The target was the HicB-like antitoxin of toxin-antitoxin system domain-containing protein from Brevundimonas.

Target sequence: MATRTYIAVVEESSQGGYGVWFPDLPGCVSAGDDLDEACTNAVEALSLHLDGMIEDGQEPPEARSMDQVDKDLDKPAGRFIYSAITAEVEDDGERVNVYLPKSLLTQIKRFGERTGIDNRSTFLRLAARQYLNFERGGETVKIKASRTMSGVRVKPKGKKAEAAS

Starting antibody Fv, numbered sequentially along each chain: VH: QVQLQESGPGLVKPSETLSLTCTVSGGSMRRSIDSWIRQPPGKGLEWIGYIFDSKWEVYNPSLRSRVTISVDTSKNQFSLKLSSVTAADTAVYYCARAVYLGGYTVVAFDIWGQGTMVTVSS VL: DIQMTQSPSSLSASVGDRVTITCQASQDLGRLLNWYQQKPGKAPKLLIYDARKLHTGVPSRFSGSGSGTDFTFTISSLQPEDIATYYCQQNYNPHFTFGLGTKVDIK

A model of the two together, with the target as the first chain:
């Protein structure tokens, strides 16, 4: 496991929540009903985004400093802060073959259509991480409920972006 | 399959508020990027704003002072309000959903409503 | 904001011709640029994403190339059903910006 740290912009929503985006990782976003949830989701979003880049054969960009980001940023009009978000990144991936029941594959497909997670590898990666976190020993690992994803029994806090695990 | 359908008045008087609703069917608004995009007659596409995961709105800076995008999760709908309209706001208004492609790293508008024409009559 | 400059604004070509459209960005986008087709009276349709990747169901005569600030969209052999306006769109920052479009007609 390696770690990568990127500067995130954390914005207040006019609707009472928060959004998070990464200037150096376009498309990597998260959200939450409060700041803790949004930042926790941002760690998962960052990890998933970096893993996806590596899977696609792309090198993650060099993280800029806060000063570099601030100099170039098209700043939000509302309240925002910068945060340094650190995520674990999977080692080099490898392609593996799995055999799954056809009924489960159908459920995964329907889940993707409803939720926007329409990449099978992304779904399996999220599910595997959540299952491993759930099984990591009961004394220190919190089982966190989130809004139910259809066909997946997972108890993480508020995973909202596909990059959240 | 996710489908998007715009609804709302086709005629709005100057200085009033344009109000449109997009109904999402066949899917949810969880972890989705749901957007409003408009096109004046004979002109190009202009992105107005989106709401991410029903929680976080982002607006085109040129329109931000007049735009509100909101959500009604019980109806699976998101809405556009554009205040103080003028003839320049006459356009076809689309709702569209951006999806993640290329292993969760690329965002593109793959799902579009049919569009609704809104005329601002002076 | 990122400005997107498409060239040409319009063109006419014969069936079977190679058609090339360019898009220039005001800053480096990497590969974060998409191409859309819009036929009259219809919503836009995604053709190319990530500068060069063909969306599902799109004919192979369509292609994209480029990175950074200069991008090219090509129709290798123009067909009658390709009469449309074509748009580039950046997804480098959250304020998505479209080019002004290139109208393609048959001579």
């Amino acid at each position: 496991m390696a770690t990568r740290t990127y500067i995130a912009v954390v914005e207040e929503s006019s609707q009472g929540g928060y959004g998070v985006w990464f200037p150096d990782l376009p498309g990597c976003v998260s959200a939450g009903d409060d700041l803790d949830e949004a930042c926790t989701n941002a760690v998962e979003a960052l990890s998933l985004h970096l893993d996806g880049m590596i899977e696609d054969g792309q090198e993650p960009p060099e993280a800029r400093s806060m000063d570099q980001v601030d100099k170039d940023l098209d700043k939000p009009a509302g309240r925002f802060i910068y945060s340094a978000i650190t995520a674990e990144v999977e080692d080099d991936g490898e392609r593996v073959n799995v055999y799954l029941p056809k009924s489960l594959l159908t459920q995964i497909k329907r889940f993707g259509e409803r939720t926007g997670i329409d990449n099978r590898s992304t779904f399996l990666r999220l599910a595997a991480r959540q299952y491993l976190n759930f099984e990591r020993g009961g004394e220190t690992v919190k089982i966190k409920a989130s809004r139910t994803m259809s066909g997946v029994r997972v108890k993480p806090k508020g995973k909202k972006a596909e990059a959240a695990s | 399959q996710v489908q998007l359908q715009e609804s709302g008045p086709g005629l709005v008087k100057p200085s009033e508020t344009l109000s449109l609703t997009c109904t999402v069917s066949g899917g949810s608004m969880r972890r989705s990027i749901d957007s409003w995009i408009r096109q004046p007659p004979g002109k190009g596409l202009e992105w107005i704003g989106y709401i991410f995961d029903s929680k976080w709105e982002v607006y085109n800076p040129s329109l931000r002072s007049r735009v509100t995008i909101s959500v009604d999760t019980s109806k699976n709908q998101f809405s556009l309000k554009l205040s103080s309209v003028t003839a320049a706001d006459t356009a076809v208004y689309y709702c569209a959903r951006a999806v993640y492609l290329g292993g969760y790293t690329v965002v593109a508008f793959d799902i579009w409503g049919q569009g609704t024409m809104v005329t601002v009559s002076s | 904001d990122i400005q997107m400059t498409q060239s040409p604004s319009s063109l006419s070509a014969s069936v079977g011709d190679r058609v090339t459209i360019t898009c220039q960005a005001s800053q480096d986008l990497g590969r974060l640029l998409n191409w859309y087709q819009q036929k009259p009276g219809k919503a836009p349709k995604l053709l190319i994403y990530d500068a060069r990747k063909l969306h599902t169901g799109v004919p192979s005569r369509f292609s994209g190339s480029g990175s950074g600030t200069d991008f090219t969209f090509t129709i290798s052999s123009l067909q009658p059903e390709d009469i449309a306006t074509y748009y580039c769109q950046q997804n480098y920052n959250p304020h998505f910006t479209f080019g002004l479009g290139t109208k393609v007609d048959i001579k």

All structures and effects described here were predicted, and none was measured.

## Trial 1: heavy 34

The first substitution was D to W at heavy position 34, a CDR-H1 site without lasting target contact. Built from the starting design, the initial incumbent, the variant was predicted to be the weaker binder. The tryptophan did not engage the target either, although contacts around CDR-H3 rearranged, so its bulk may have acted indirectly.

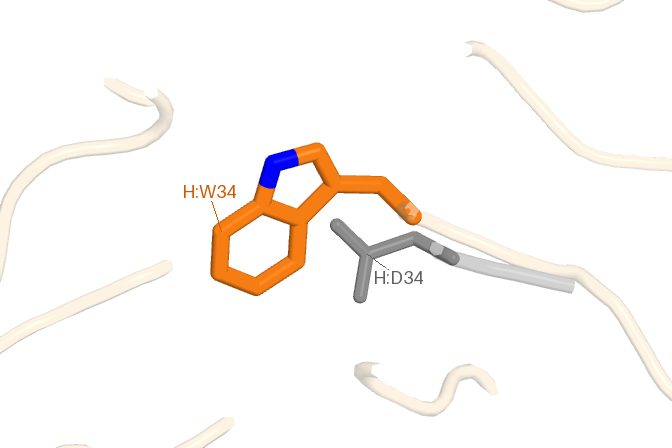
Heavy D to W at position 34, with the old side chain gray and the new orange; target residues, otherwise blue, are too distant to appear. Dashes in these pictures mark polar contacts in a single prediction; the text goes by what most predictions agree on, which may be fewer bonds.

## Trial 2: heavy 54

S to D at heavy position 54 altered a CDR-H2 residue that made no consistent contact. According to the model, it probably left affinity about unchanged, and the incumbent stayed. The binder shifted, but the aspartate found no target partner, which may explain the indifference.

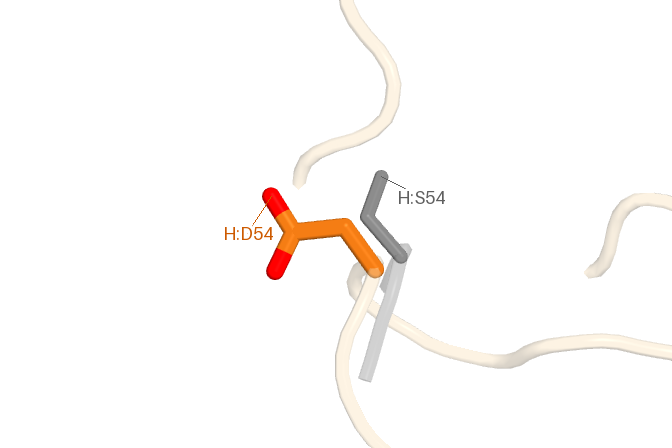
Heavy S to D at position 54, with no target residue near enough to draw.

## Trial 3: light 50

D to I at light position 50 replaced a CDR-L2 residue that grazed target Q58. The prediction amounted to a large setback. The variant could not be placed reliably on the target, and so faint an original contact offered little explanation.

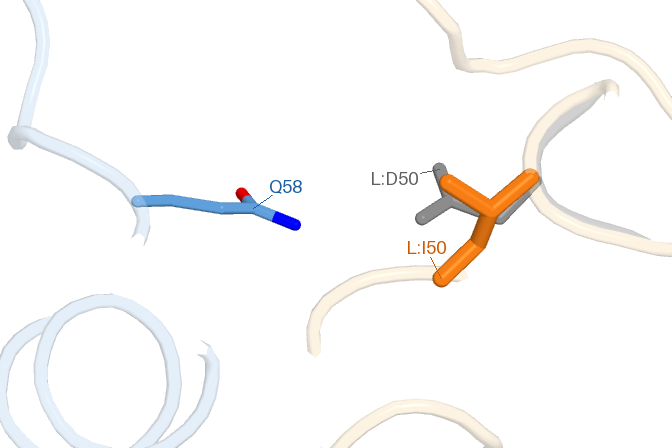
Light D to I at position 50, overlaid on the incumbent's pose beside target Q58.

## Trial 4: light 32

L to F at light position 32 enlarged a CDR-L1 residue resting against target P26. Predicted affinity was far higher than the incumbent's, and the variant took its place. The phenylalanine still lay against P26, while heavy R31 gained a salt bridge to target E44. Aromatic faces pair well with proline rings, a plausible source of the gain.

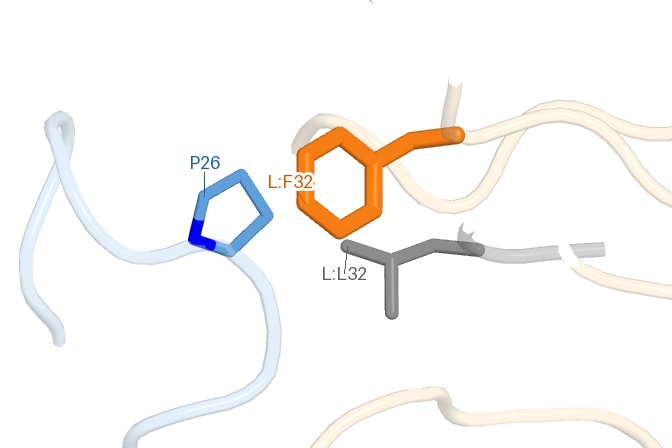
Light L to F at position 32, with target P26.

## Trial 5: heavy 51 and 57

This trial paired I to L at heavy position 51 with E to I at heavy 57, both in CDR-H2. The original isoleucine brushed target Q15, and the glutamate hydrogen-bonded to target S13 and S14. The variant was expected to bind far more weakly than the incumbent.

Heavy L51 made no lasting contact. Heavy I57 met target Q15 and formed a backbone hydrogen bond to S13, but the bonds to S14 disappeared. A nonpolar side chain probably suited this polar patch poorly, though neither substitution was tested alone.

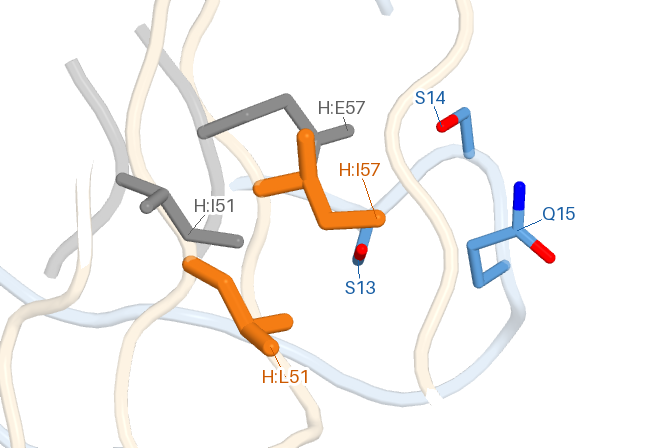
Heavy E to I at position 57 and I to L at 51, with target S13, S14 and Q15.

## Trial 6: heavy 52 and 100, light 31

The substitutions were F to I at heavy position 52, Y to A at heavy 100 and R to K at light 31. The phenylalanine covered target V29, S30 and A31, the tyrosine hydrogen-bonded to the backbone of target G27, and the arginine skimmed target Q58. Derived from the incumbent, this variant was modelled as the weaker binder.

In a shifted pose, heavy I52 retained only target V29, heavy A100 merely grazed target T115, and light K31 behaved like its predecessor. Reduced strand coverage and the missing hydrogen bond could both have contributed.

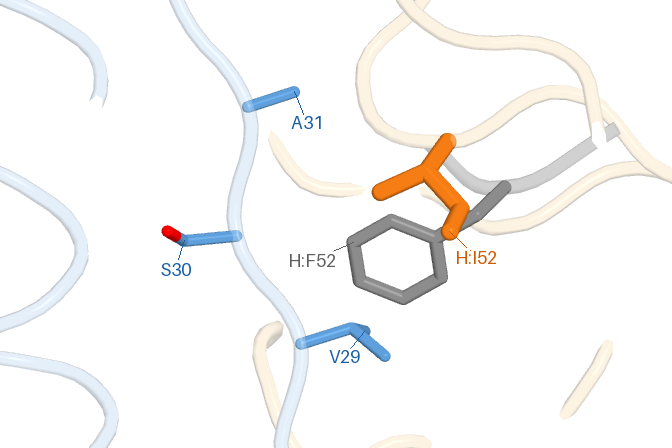
Heavy F to I at position 52, with target V29, S30 and A31.

## Trial 7: heavy 28 and 106

S to F at heavy position 28 accompanied V to G at heavy 106. The serine lay at the edge of target E113 and R114, and the valine had no regular partner. By the model's estimate, the pair probably lowered affinity sharply. Neither new residue engaged the target, and heavy T105 lost contact with target G52. Glycine may have loosened CDR-H3, but the contacts did not explain so large a drop.

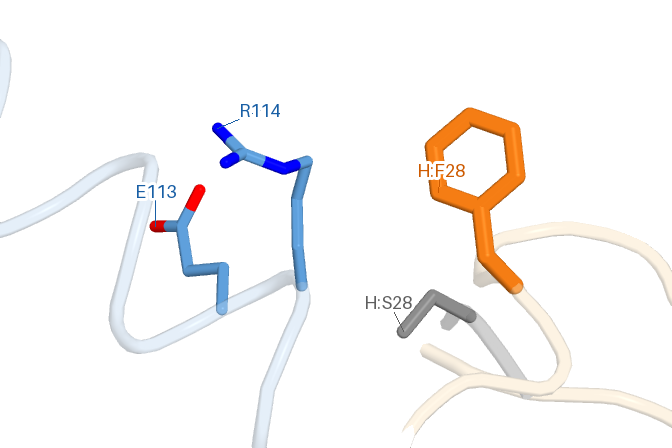
Heavy S to F at position 28, with target E113 and R114.

## Trial 8: heavy 57, 102 and 103

The heavy chain received E to D at position 57 and G to S at both 102 and 103. The glutamate bonded to target S13 and S14; both CDR-H3 glycines lightly touched target D56, the second also G52. The computed result was an improvement, and the variant became the incumbent.

Heavy D57 hydrogen-bonded to target Q15 as well as S13 and S14. Heavy S103 settled against target G52 and hydrogen-bonded to D56, whereas heavy S102 stayed peripheral. Heavy K55 also gained a salt bridge to target E37. The shorter acid and the hydroxyl at 103 may both have improved the polar fit, but their effects could not be separated.

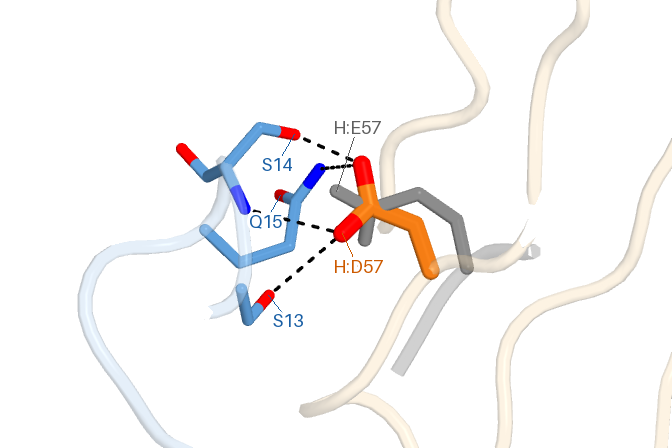
Heavy E to D at position 57, with target S13, S14 and Q15.

## Trial 9: heavy 26, 51 and 57

The heavy substitutions were G to W at position 26, I to G at 51 and D to G at 57. The original glycine brushed target E113, the isoleucine lacked a steady partner, and the aspartate bonded to target S13 through Q15. Modelled affinity was far below the incumbent's. No dependable complex emerged; removal of the aspartate's bonds and a more flexible CDR-H2 were possible causes.

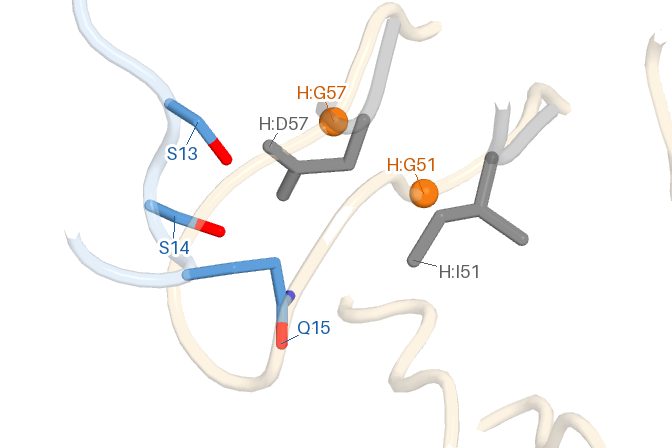
Heavy D to G at position 57 and I to G at 51, overlaid on the incumbent's pose with target S13, S14 and Q15.

## Trial 10: heavy 56 and 103, light 94

This trial combined W to T at heavy position 56, S to H at heavy 103 and P to Y at light 94. The tryptophan spanned target E11, S13, Y18 through W21, and V29. The serine engaged target G52 and D56, and the proline leaned on target W21. Much weaker binding than the incumbent's was expected. The model found no trustworthy arrangement. Threonine was probably too small to cover those strands, although the other, larger replacements might also have caused crowding.

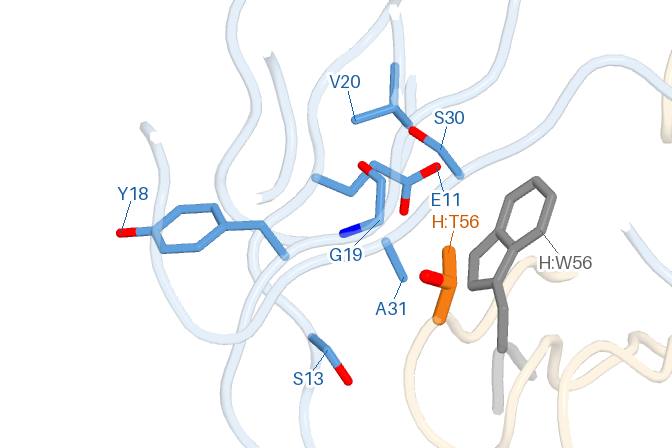
Heavy W to T at position 56, with target residues including E11, S13, Y18, G19 and V20.

## Trial 11: heavy 52, light 32

F to I at heavy position 52 returned, now with F to W at light 32. These phenylalanines contacted target V29 through A31 and P26, respectively. Made from the incumbent, the variant was the weaker predicted binder.

Light W32 stayed on target P26, but the pose moved, heavy Y100 and T105 lost hydrogen bonds, and heavy I52 again reached only target V29. The recurrence suggested that isoleucine covered this strand less well than a ring, though it was never tested alone.

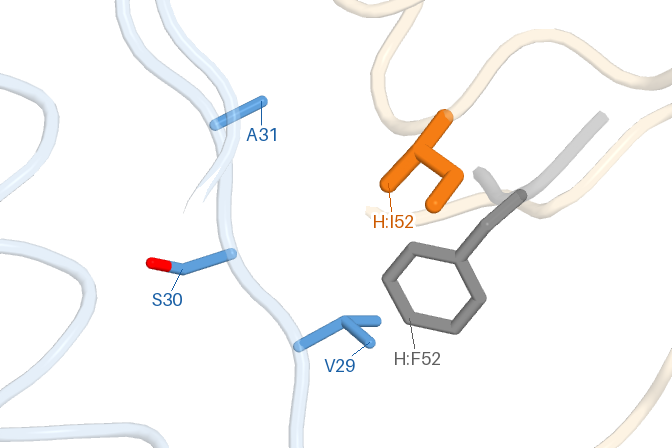
Heavy F to I at position 52, beside target V29, S30 and A31.

## Trial 12: heavy 55, 103 and 105

The heavy chain took K to S at position 55, S to R at 103 and T to N at 105. The lysine formed salt bridges with target D33 and E37. The serine and threonine both engaged target G52 and D56, the threonine also H49 and M53. According to the model, the combination probably reduced affinity.

Heavy S55 hydrogen-bonded to target D33 but could not replace the salt bridges, and heavy N105 kept only target H49. Heavy R103 paired with target E55 but approached the similarly charged R125. Poorer charge matching and thinner helix contact were both plausible causes.

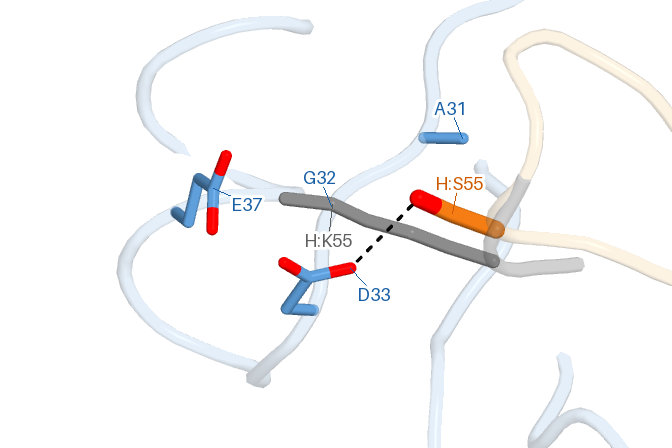
Heavy K to S at position 55, with target A31, G32, D33 and E37.

## Trial 13: heavy 29, light 93

M to S at heavy position 29 came with N to R at light 93. The methionine had no persistent target contact, and the CDR-L3 asparagine just reached target D74. Overall, the prediction was an improvement, and both substitutions entered the incumbent.

Light R93 lay against target W21, despite the nearby positive charge of target R64. As the pose shifted, light K53 gained a salt bridge to target D56 and heavy R31 bonded to the backbone of target V29, while heavy Y100 and T105 lost hydrogen bonds. Arginine's fit against an aromatic ring may have helped, but an indirect effect of the serine remained possible.

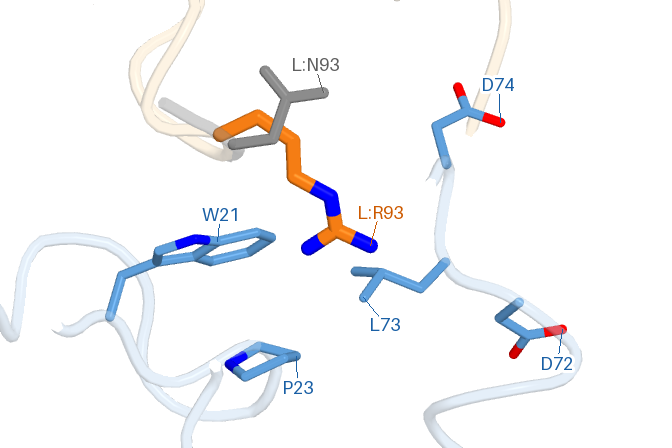
Light N to R at position 93, with target W21, P23, D72, L73 and D74.

## Trial 14: heavy 27, 56 and 102

The heavy substitutions were G to D at position 27, W to M at 56 and S to T at 102. The glycine grazed target R114, the tryptophan spread across the target's strands, and the serine skimmed target G52 and D56. Computed affinity was far lower than the incumbent's.

The pose changed, and heavy M56 kept target G19, W21 and V29 but lost E11, S13 and V20. Heavy T102 hydrogen-bonded to target D56, and heavy D27 found no partner. As in trial 10, loss of the broad indole ring was a likely but unisolated cause.

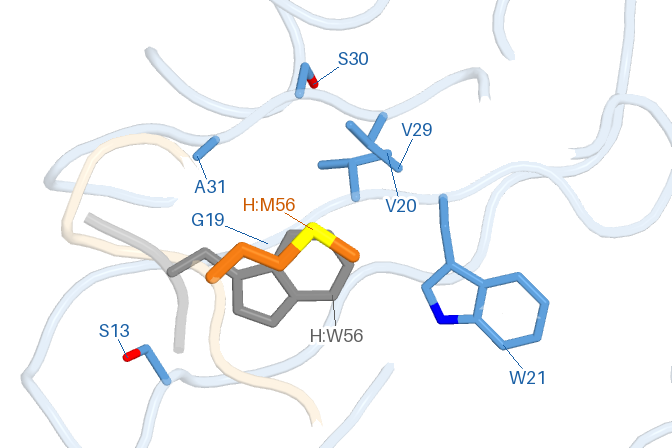
Heavy W to M at position 56, with target residues including S13, G19, V20, W21 and V29.

## The resulting design and the target's preferences

The best design was that of trial 13, predicted to be far better than the start. It carried heavy S29, D57, S102 and S103, with light F32 and R93.

Final sequence: VH: QVQLQESGPGLVKPSETLSLTCTVSGGSSRRSIDSWIRQPPGKGLEWIGYIFDSKWDVYNPSLRSRVTISVDTSKNQFSLKLSSVTAADTAVYYCARAVYLSSYTVVAFDIWGQGTMVTVSS VL: DIQMTQSPSSLSASVGDRVTITCQASQDLGRFLNWYQQKPGKAPKLLIYDARKLHTGVPSRFSGSGSGTDFTFTISSLQPEDIATYYCQQNYRPHFTFGLGTKVDIK

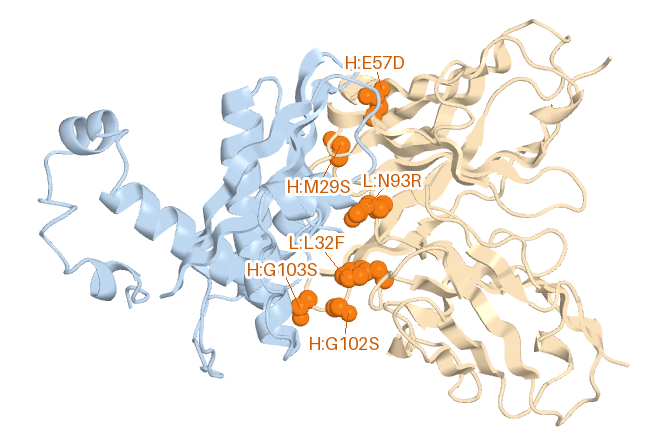
The final complex, with the target pale blue, the binder pale orange and the substituted side chains as orange spheres.

The predictions favored an interface centered on heavy CDR-H2: aromatic F52 and W56 across the target's strands, positive K55 near target D33 and E37, and a short acid at 57 bonding to target S13 through Q15. Small hydroxyl-bearing residues at heavy 103 and 105 suited the target helix from H49 to D56. In the light chain, phenylalanine at 32 against target P26 gave the only gain traceable to a single substitution, while R93 and P94 covered target W21.

The predictions disfavored tryptophan at heavy 34 and isoleucine at light 50, although neither site had much target contact. On the less direct evidence of combined substitutions, they also argued against removing the rings at heavy 52 and 56, the charge at heavy 55 or the polar side chain at heavy 57, and against bulky residues at heavy 103.